Interviewer: How does a nanobody grip a site where exposed strands and loops mix hydrophobic patches with charged side chains?

Designer: It has to cover the greasy parts while finding partners for the polar ones. The target here is a bacterial 3-hydroxyacyl-ACP dehydratase. The structures and all effects on binding are computed predictions, with no laboratory measurement behind them.

Interviewer: The target's sequence is: MSILIEEVSLAAVTNVTIDEKGRHSRTFRFPAGFVGFGGHFPDQAILPGVVQLVAAQNVAQNGPAADKVLKRVENAKFLLRIGPKEDVCVSCRFSQKGNETVAETRVECNRGVAALFNLVYSTGSEES

The starting nanobody, numbered sequentially along its chain, is: QVQLQESGGGLVQPGGSLRLSCAASGSPLSDYMTGWYRQPPGKQREWVATILTNGGTSYADSVKGRFAISRDNAKNTVYLQMNDLKPEDTAVYYCNAVRGRPLSWGQGTQVTVSS

Predicted structure:
């Protein structure tokens, strides 16, 4: 887990920035030798959904979800395959839902939206 | 609809302090996730701090230990206390308020840290 987290962070090619609609975004590019492609031929590798989730958490930690605990992932749809060396824009829009902070996440490549899911974080410590 | 107005910006020497205010009208800020953001000269807007509806706070690494966000529900105002200011803190500071739907932004207040 921590090796994957570090390797995803190293794949970031921009800082996290915020647009006028409040969307936090960061662009990643995963080289052919990226740890998440392990055991695959590089030209046939598909970016695993778990890597996309880790990238989304990287973005969310530069925003309202910083230092909060991820409780669950909701409404995941994986729509396009992403290969090595593609620019992957991961963005989050935040909202509050009861005692939870939700990062509505979009993963995009040059062919369009590749994944949609929500990261759901606690609003405080697990025990209050 | 919540409307937001920032105030408290100005010119300050390095090492100095300022307190920014984000005053709201139209709805209680206690129902919103409220944040401070900043746009340095020539750069894109970046996140600074957040206060959640339950009072929980989060800070960007660059400001941890120097900045503090707080909310006064009676005044319907969120504050950003900025201590030990550095030239790199120079930016237009914006607050926002978010409750599930498109967010509200203030107009911004200029903070300049210069000797």
């Amino acid at each position: 887990m921590s090796i994957l987290i570090e390797e995803v962070s190293l794949a970031a090619v921009t800082n996290v920035t915020i647009d006028e609609k409040g969307r936090h975004s960061r662009t990643f590019r995963f080289p052919a030798g990226f740890v998440g492609f392990g055991g695959h031929f590089p030209d046939q590798a598909i970016l695993p959904g778990v890597v996309q989730l880790v990238a989304a958490q990287n973005v969310a930690q530069n925003g309202p979800a910083a230092d909060k605990v991820l409780k669950r992932v909701e409404n995941a749809k994986f729509l396009l395959r992403i290969g090595p060396k593609e620019d992957v824009c991961v963005s989050c829009r935040f909202s509050q839902k009861g005692n939870e902070t939700v990062a509505e996440t979009r993963v995009e490549c040059n062919r369009g939206v590749a994944a949609l899911f929500n990261l759901v974080y606690s609003t405080g410590s697990e025990e209050s | 609809q919540v409307q937001l107005q920032e105030s408290g910006g100005g010119l300050v020497q390095p090492g100095g302090s300022l307190r920014l205010s984000c005053a709201a009208s139209g709805s209680p800020l206690s129902d919103y996730m409220t944040g401070w953001y900043r746009q340095p000269p020539g750069k894109q807007r970046e996140w600074v701090a957040t206060i959640l509806t339950n009072g929980g706070t989060s800070y960007a690494d660059s400001v941890k230990g120097r900045f503090a966000i707080s909310r006064d529900n009676a005044k319907n105002t969120v504050y950003l206390q900025m201590n030990d200011l550095k030239p790199e803190d120079t930016a237009v500071y914006y607050c926002n308020a978010v409750r599930g739907r498109p967010l509200s932004w203030g107009q911004g207040t200029q903070v300049t840290v210069s000797s």

How do they meet?

Designer: The binder's framework lies along target residues T17 and I18, while its M33, W47 and T50 gather around the target's P64. CDR2 reaches the target's K68, Q96 and T123. Each step makes swaps in the template, meaning the best design so far, and is compared with it.

Interviewer: What does T50M do in CDR2?

Designer: Predicted affinity is far lower. T50 rests against the target's P64, and with methionine there is no reliable pose. The longer side chain may not fit, and the template stays.

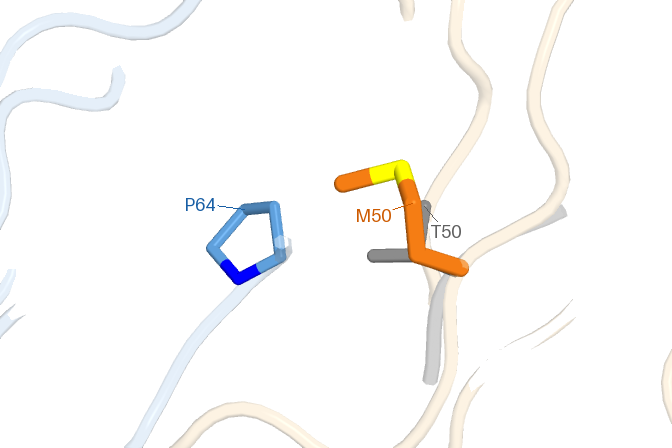
T50M beside target P64, with the old side chain gray, the new one orange and target residues blue. Throughout, dashed lines are the polar contacts of just the one model drawn; the text goes by what most predictions agree on, which may be fewer bonds.

Interviewer: And L52R, in the same loop?

Designer: It underperforms badly in silico and is dropped. L52 lies against the target's Q96 and T123, whereas the arginine variant cannot be placed with confidence. A positive charge may be unwelcome so near the target's K68.

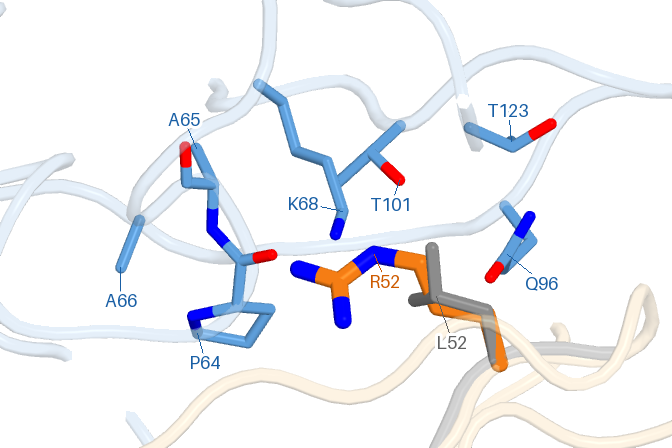
L52R overlaid on the template's pose, near target K68, Q96 and T123.

Interviewer: What about T53L with N54Y?

Designer: The modelled interaction gets much weaker, so neither is kept. L53 still touches the target's Q96 and adds a backbone hydrogen bond to it. But N54's hydrogen bond to target T123 disappears, and the tyrosine only grazes target G98 and N99. That loss could be the cause, though the swaps are not separated.

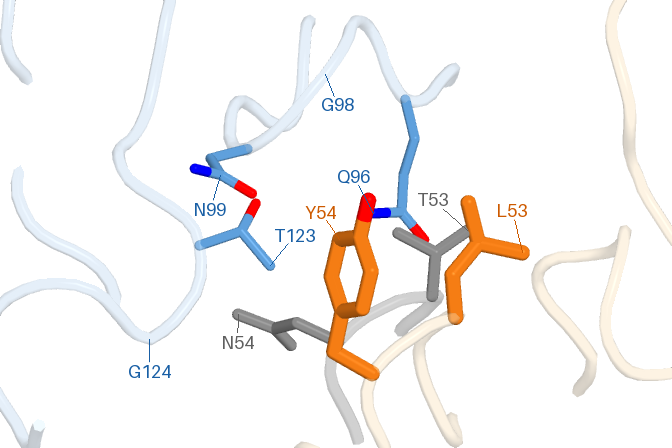
T53L and N54Y with target Q96, G98, N99 and T123.

Interviewer: How do M33I in CDR1 and S58D in CDR2 fare?

Designer: The pair is predicted to be strongly deleterious and is discarded. M33 spans the target's P64, F94 and S95, while S58 skims its loop around A66. The variant has no dependable pose, so branching at 33 and charge at 58 both remain suspects.

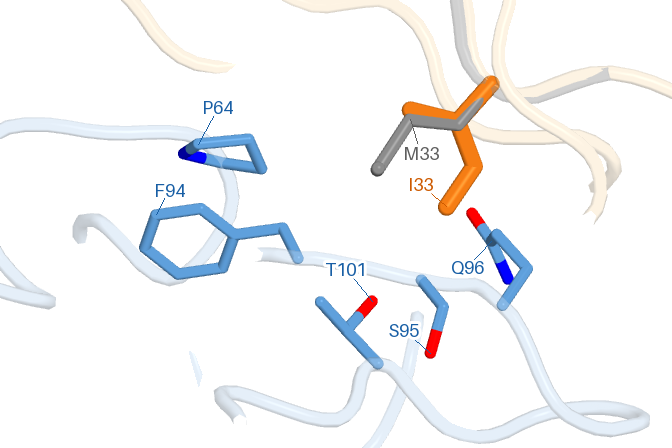
M33I overlaid on the template's pose, near target P64, F94 and S95.

Interviewer: Suppose T50G is combined with L52R?

Designer: Predicted affinity falls far below the template's, which stands. Glycine removes the side chain that meets target P64, and no trustworthy pose emerges. L52R does that alone too, so this says little about glycine except that it offers no rescue.

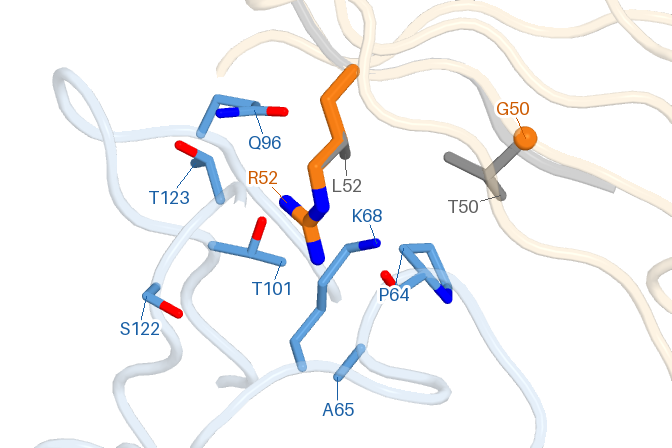
T50G and L52R overlaid on the template's pose, near target P64, K68 and T123.

Interviewer: What happens with S58F?

Designer: It underperforms by a wide margin in silico and is set aside. Serine only brushes the target's G63, P64, A66 and K68, yet phenylalanine leaves the pose uncertain. A light contact need not mean there is room for a ring.

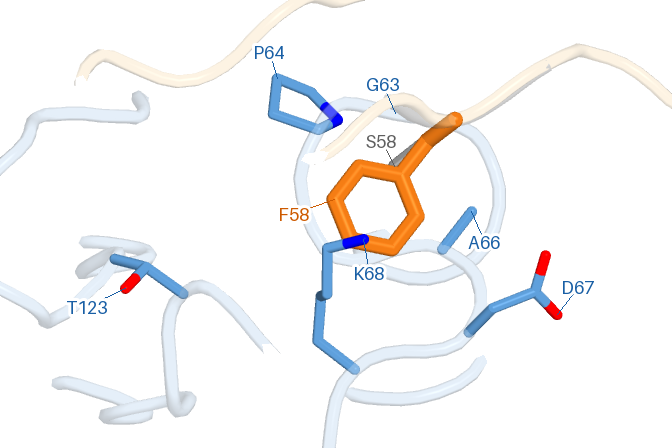
S58F overlaid on the template's pose, near target G63, P64, A66 and K68.

Interviewer: And M33N with S58A?

Designer: The modelled interaction gets far weaker, again without a settled pose, and the template is unchanged. Asparagine puts a short polar group where methionine covers target P64 and F94, and alanine removes a hydroxyl. Either could matter.

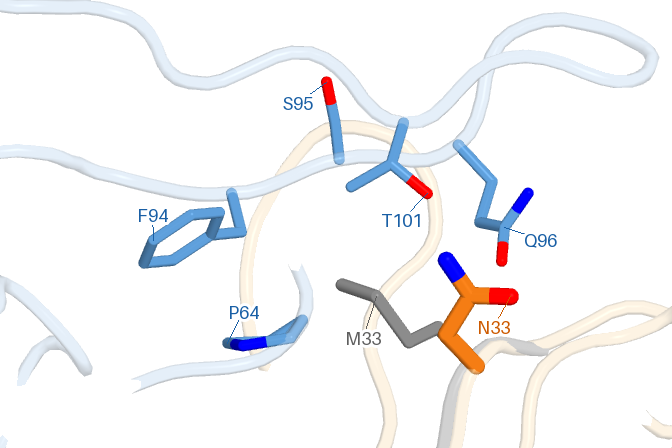
M33N overlaid on the template's pose, near target P64, F94 and S95.

Interviewer: What comes of T53S together with R101D in CDR3?

Designer: Predicted affinity is higher, and this becomes the template. T53 simply leans on the target's Q96, but serine hydrogen-bonds to it through both backbone and side chain. The binder's R101 has no lasting contact, whereas D101 forms a salt bridge with target R93. Both look helpful, and the credit cannot be divided.

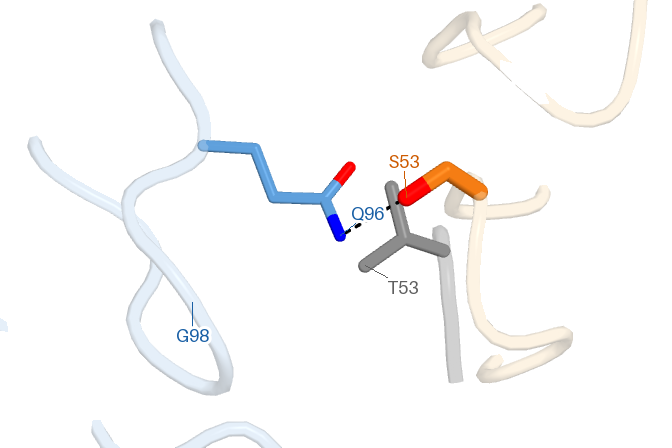
T53S with target Q96 and G98.

Interviewer: Back in CDR2, what about T57I?

Designer: That is predicted to be neutral and is not adopted. In this template T57 only glances off the target's K68, and isoleucine makes no consistent contact, so little seems to be at stake.

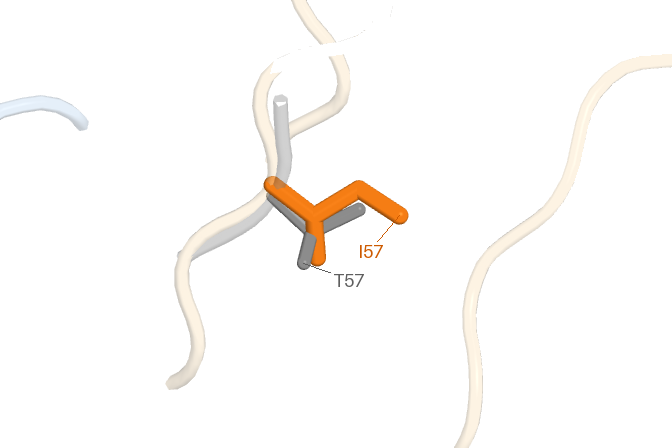
T57I, with no target residue close enough to be drawn.

Interviewer: And P102D in CDR3?

Designer: It outperforms the template in silico and replaces it. Neither proline nor aspartate holds a contact with the target, so the contacts do not explain the gain. Loop flexibility or charge might contribute.

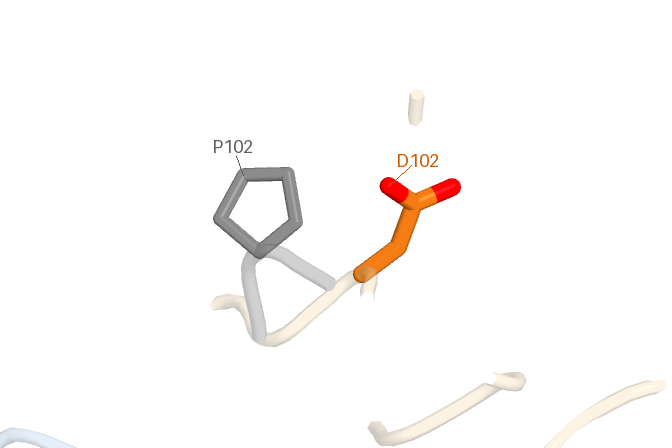
P102D, with no target residue near enough to show.

Interviewer: What do L52Y and G56S do in CDR2?

Designer: The modelled interaction gets stronger, and both join the template. L52 now touches just the target's Q96, while tyrosine lies against its P64, T101 and T123 and hydrogen-bonds to the P64 backbone. G56 has no stable contact, but serine sits against target T123 and hydrogen-bonds to its backbone and to K68.

Elsewhere, the binder's D31 gains a backbone hydrogen bond to target Q96, its M33 picks up S95, and its Y37 meets H24. The pair seems to seat the binder more snugly, though neither swap is isolated.

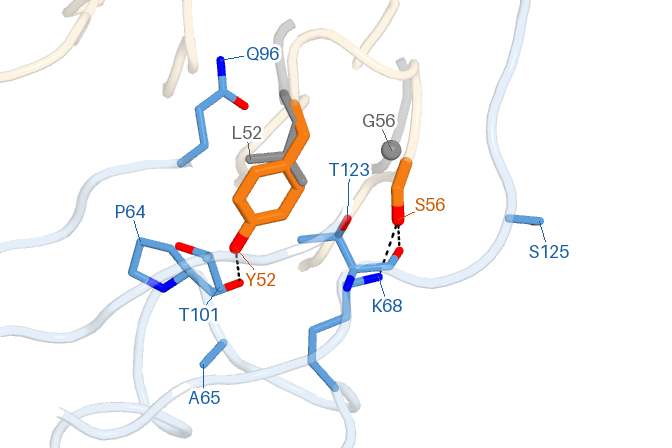
L52Y and G56S with target P64, K68, T101 and T123.

Interviewer: How about Y52F with S56Q?

Designer: Predicted affinity is about the same, so the template stays. Phenylalanine keeps the ring contacts without the hydrogen bond. Glutamine gives up serine's hydrogen bonds but forms one to target E126 and touches T123 and G124, which may compensate. The binder's S58 gains contact with target P64, while its D31 bond to Q96 and Y37 contact with H24 lapse.

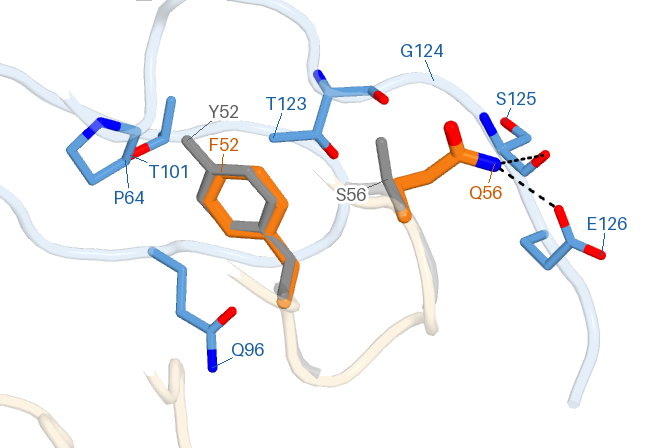
Y52F and S56Q with target P64, T123, G124 and E126.

Interviewer: And Y52F alone?

Designer: The swap is predicted to be neutral, and tyrosine is retained. The ring still meets the target's P64, T101 and T123. The hydrogen bond to P64 goes, as do those same contacts of binder D31 and Y37, without evident cost. That suggests the ring matters more than its hydroxyl.

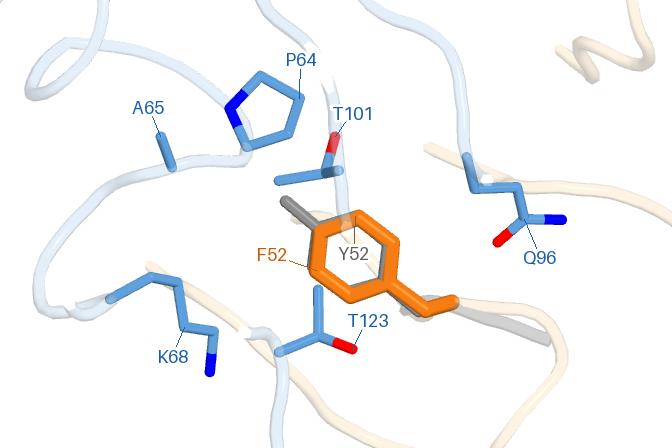
Y52F with target P64, T101 and T123.

Interviewer: In CDR1, what about D31L with Y32E?

Designer: The modelled interaction is essentially unchanged, and neither is taken up. D31's backbone hydrogen bond to target Q96 fades to a faint touch, and position 32 only skims Q96 with either residue. Both appear peripheral.

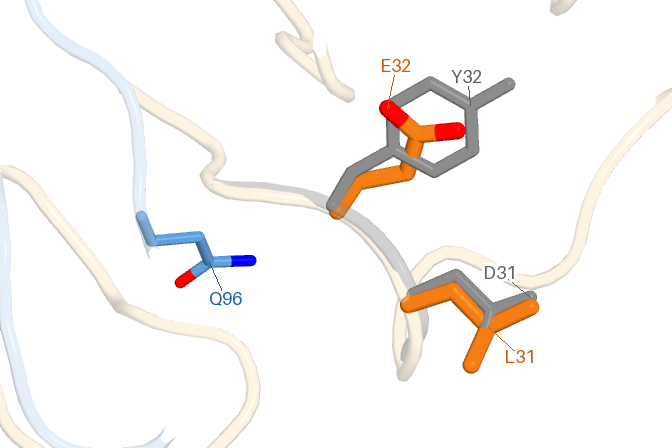
D31L and Y32E with target Q96.

Interviewer: What does Y52W do?

Designer: Predicted affinity is lower, so it is left out. Tryptophan keeps tyrosine's contacts and adds the target's K68 and S122, while binder D101 gains a backbone hydrogen bond to R93. However, the binder's M33 loses target F94, S95 and Q96. The larger ring may win its contacts at that neighbor's expense.

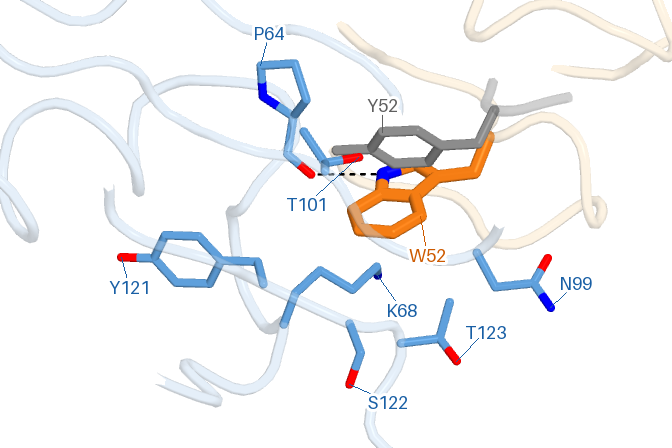
Y52W with target P64, K68, T101, S122 and T123.

Interviewer: Which design comes out best overall?

Designer: The one carrying L52Y, T53S, G56S, R101D and P102D. It far outperforms the start in silico, with a confidently modelled interface.

Its sequence is: QVQLQESGGGLVQPGGSLRLSCAASGSPLSDYMTGWYRQPPGKQREWVATIYSNGSTSYADSVKGRFAISRDNAKNTVYLQMNDLKPEDTAVYYCNAVRGDDLSWGQGTQVTVSS

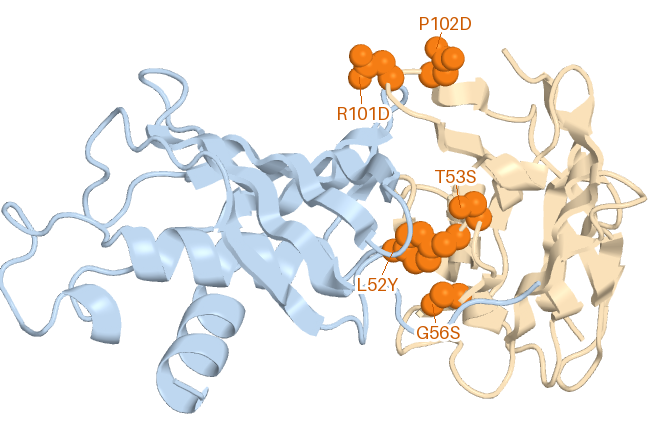
The whole final complex, with the target pale blue, the binder pale orange and the side chains that differ from the start as orange spheres.

Interviewer: So what does this target want from a binder?

Designer: The predictions favor a close fit around the target's P64, made by the binder's M33, T50 and a single aromatic ring at 52, either tyrosine or phenylalanine. They favor polar CDR2 side chains: serine at 53 for target Q96, asparagine at 54 for N99 and T123, and serine or glutamine at 56. Aspartate at binder 101 suits target R93, and aspartate at 102 is favored for reasons unknown. Some of these preferences rest on paired swaps.

The binder's Y37, Q44, R45, W47, K64, L103 and W105 also line the interface, but are never varied. Its positions 31, 32 and 57 tolerate the swaps tried. The predictions argue against methionine at 50, arginine or tryptophan at 52 and phenylalanine at 58. From pairs alone, they also discourage replacing M33 or putting bulky residues at 53 and 54.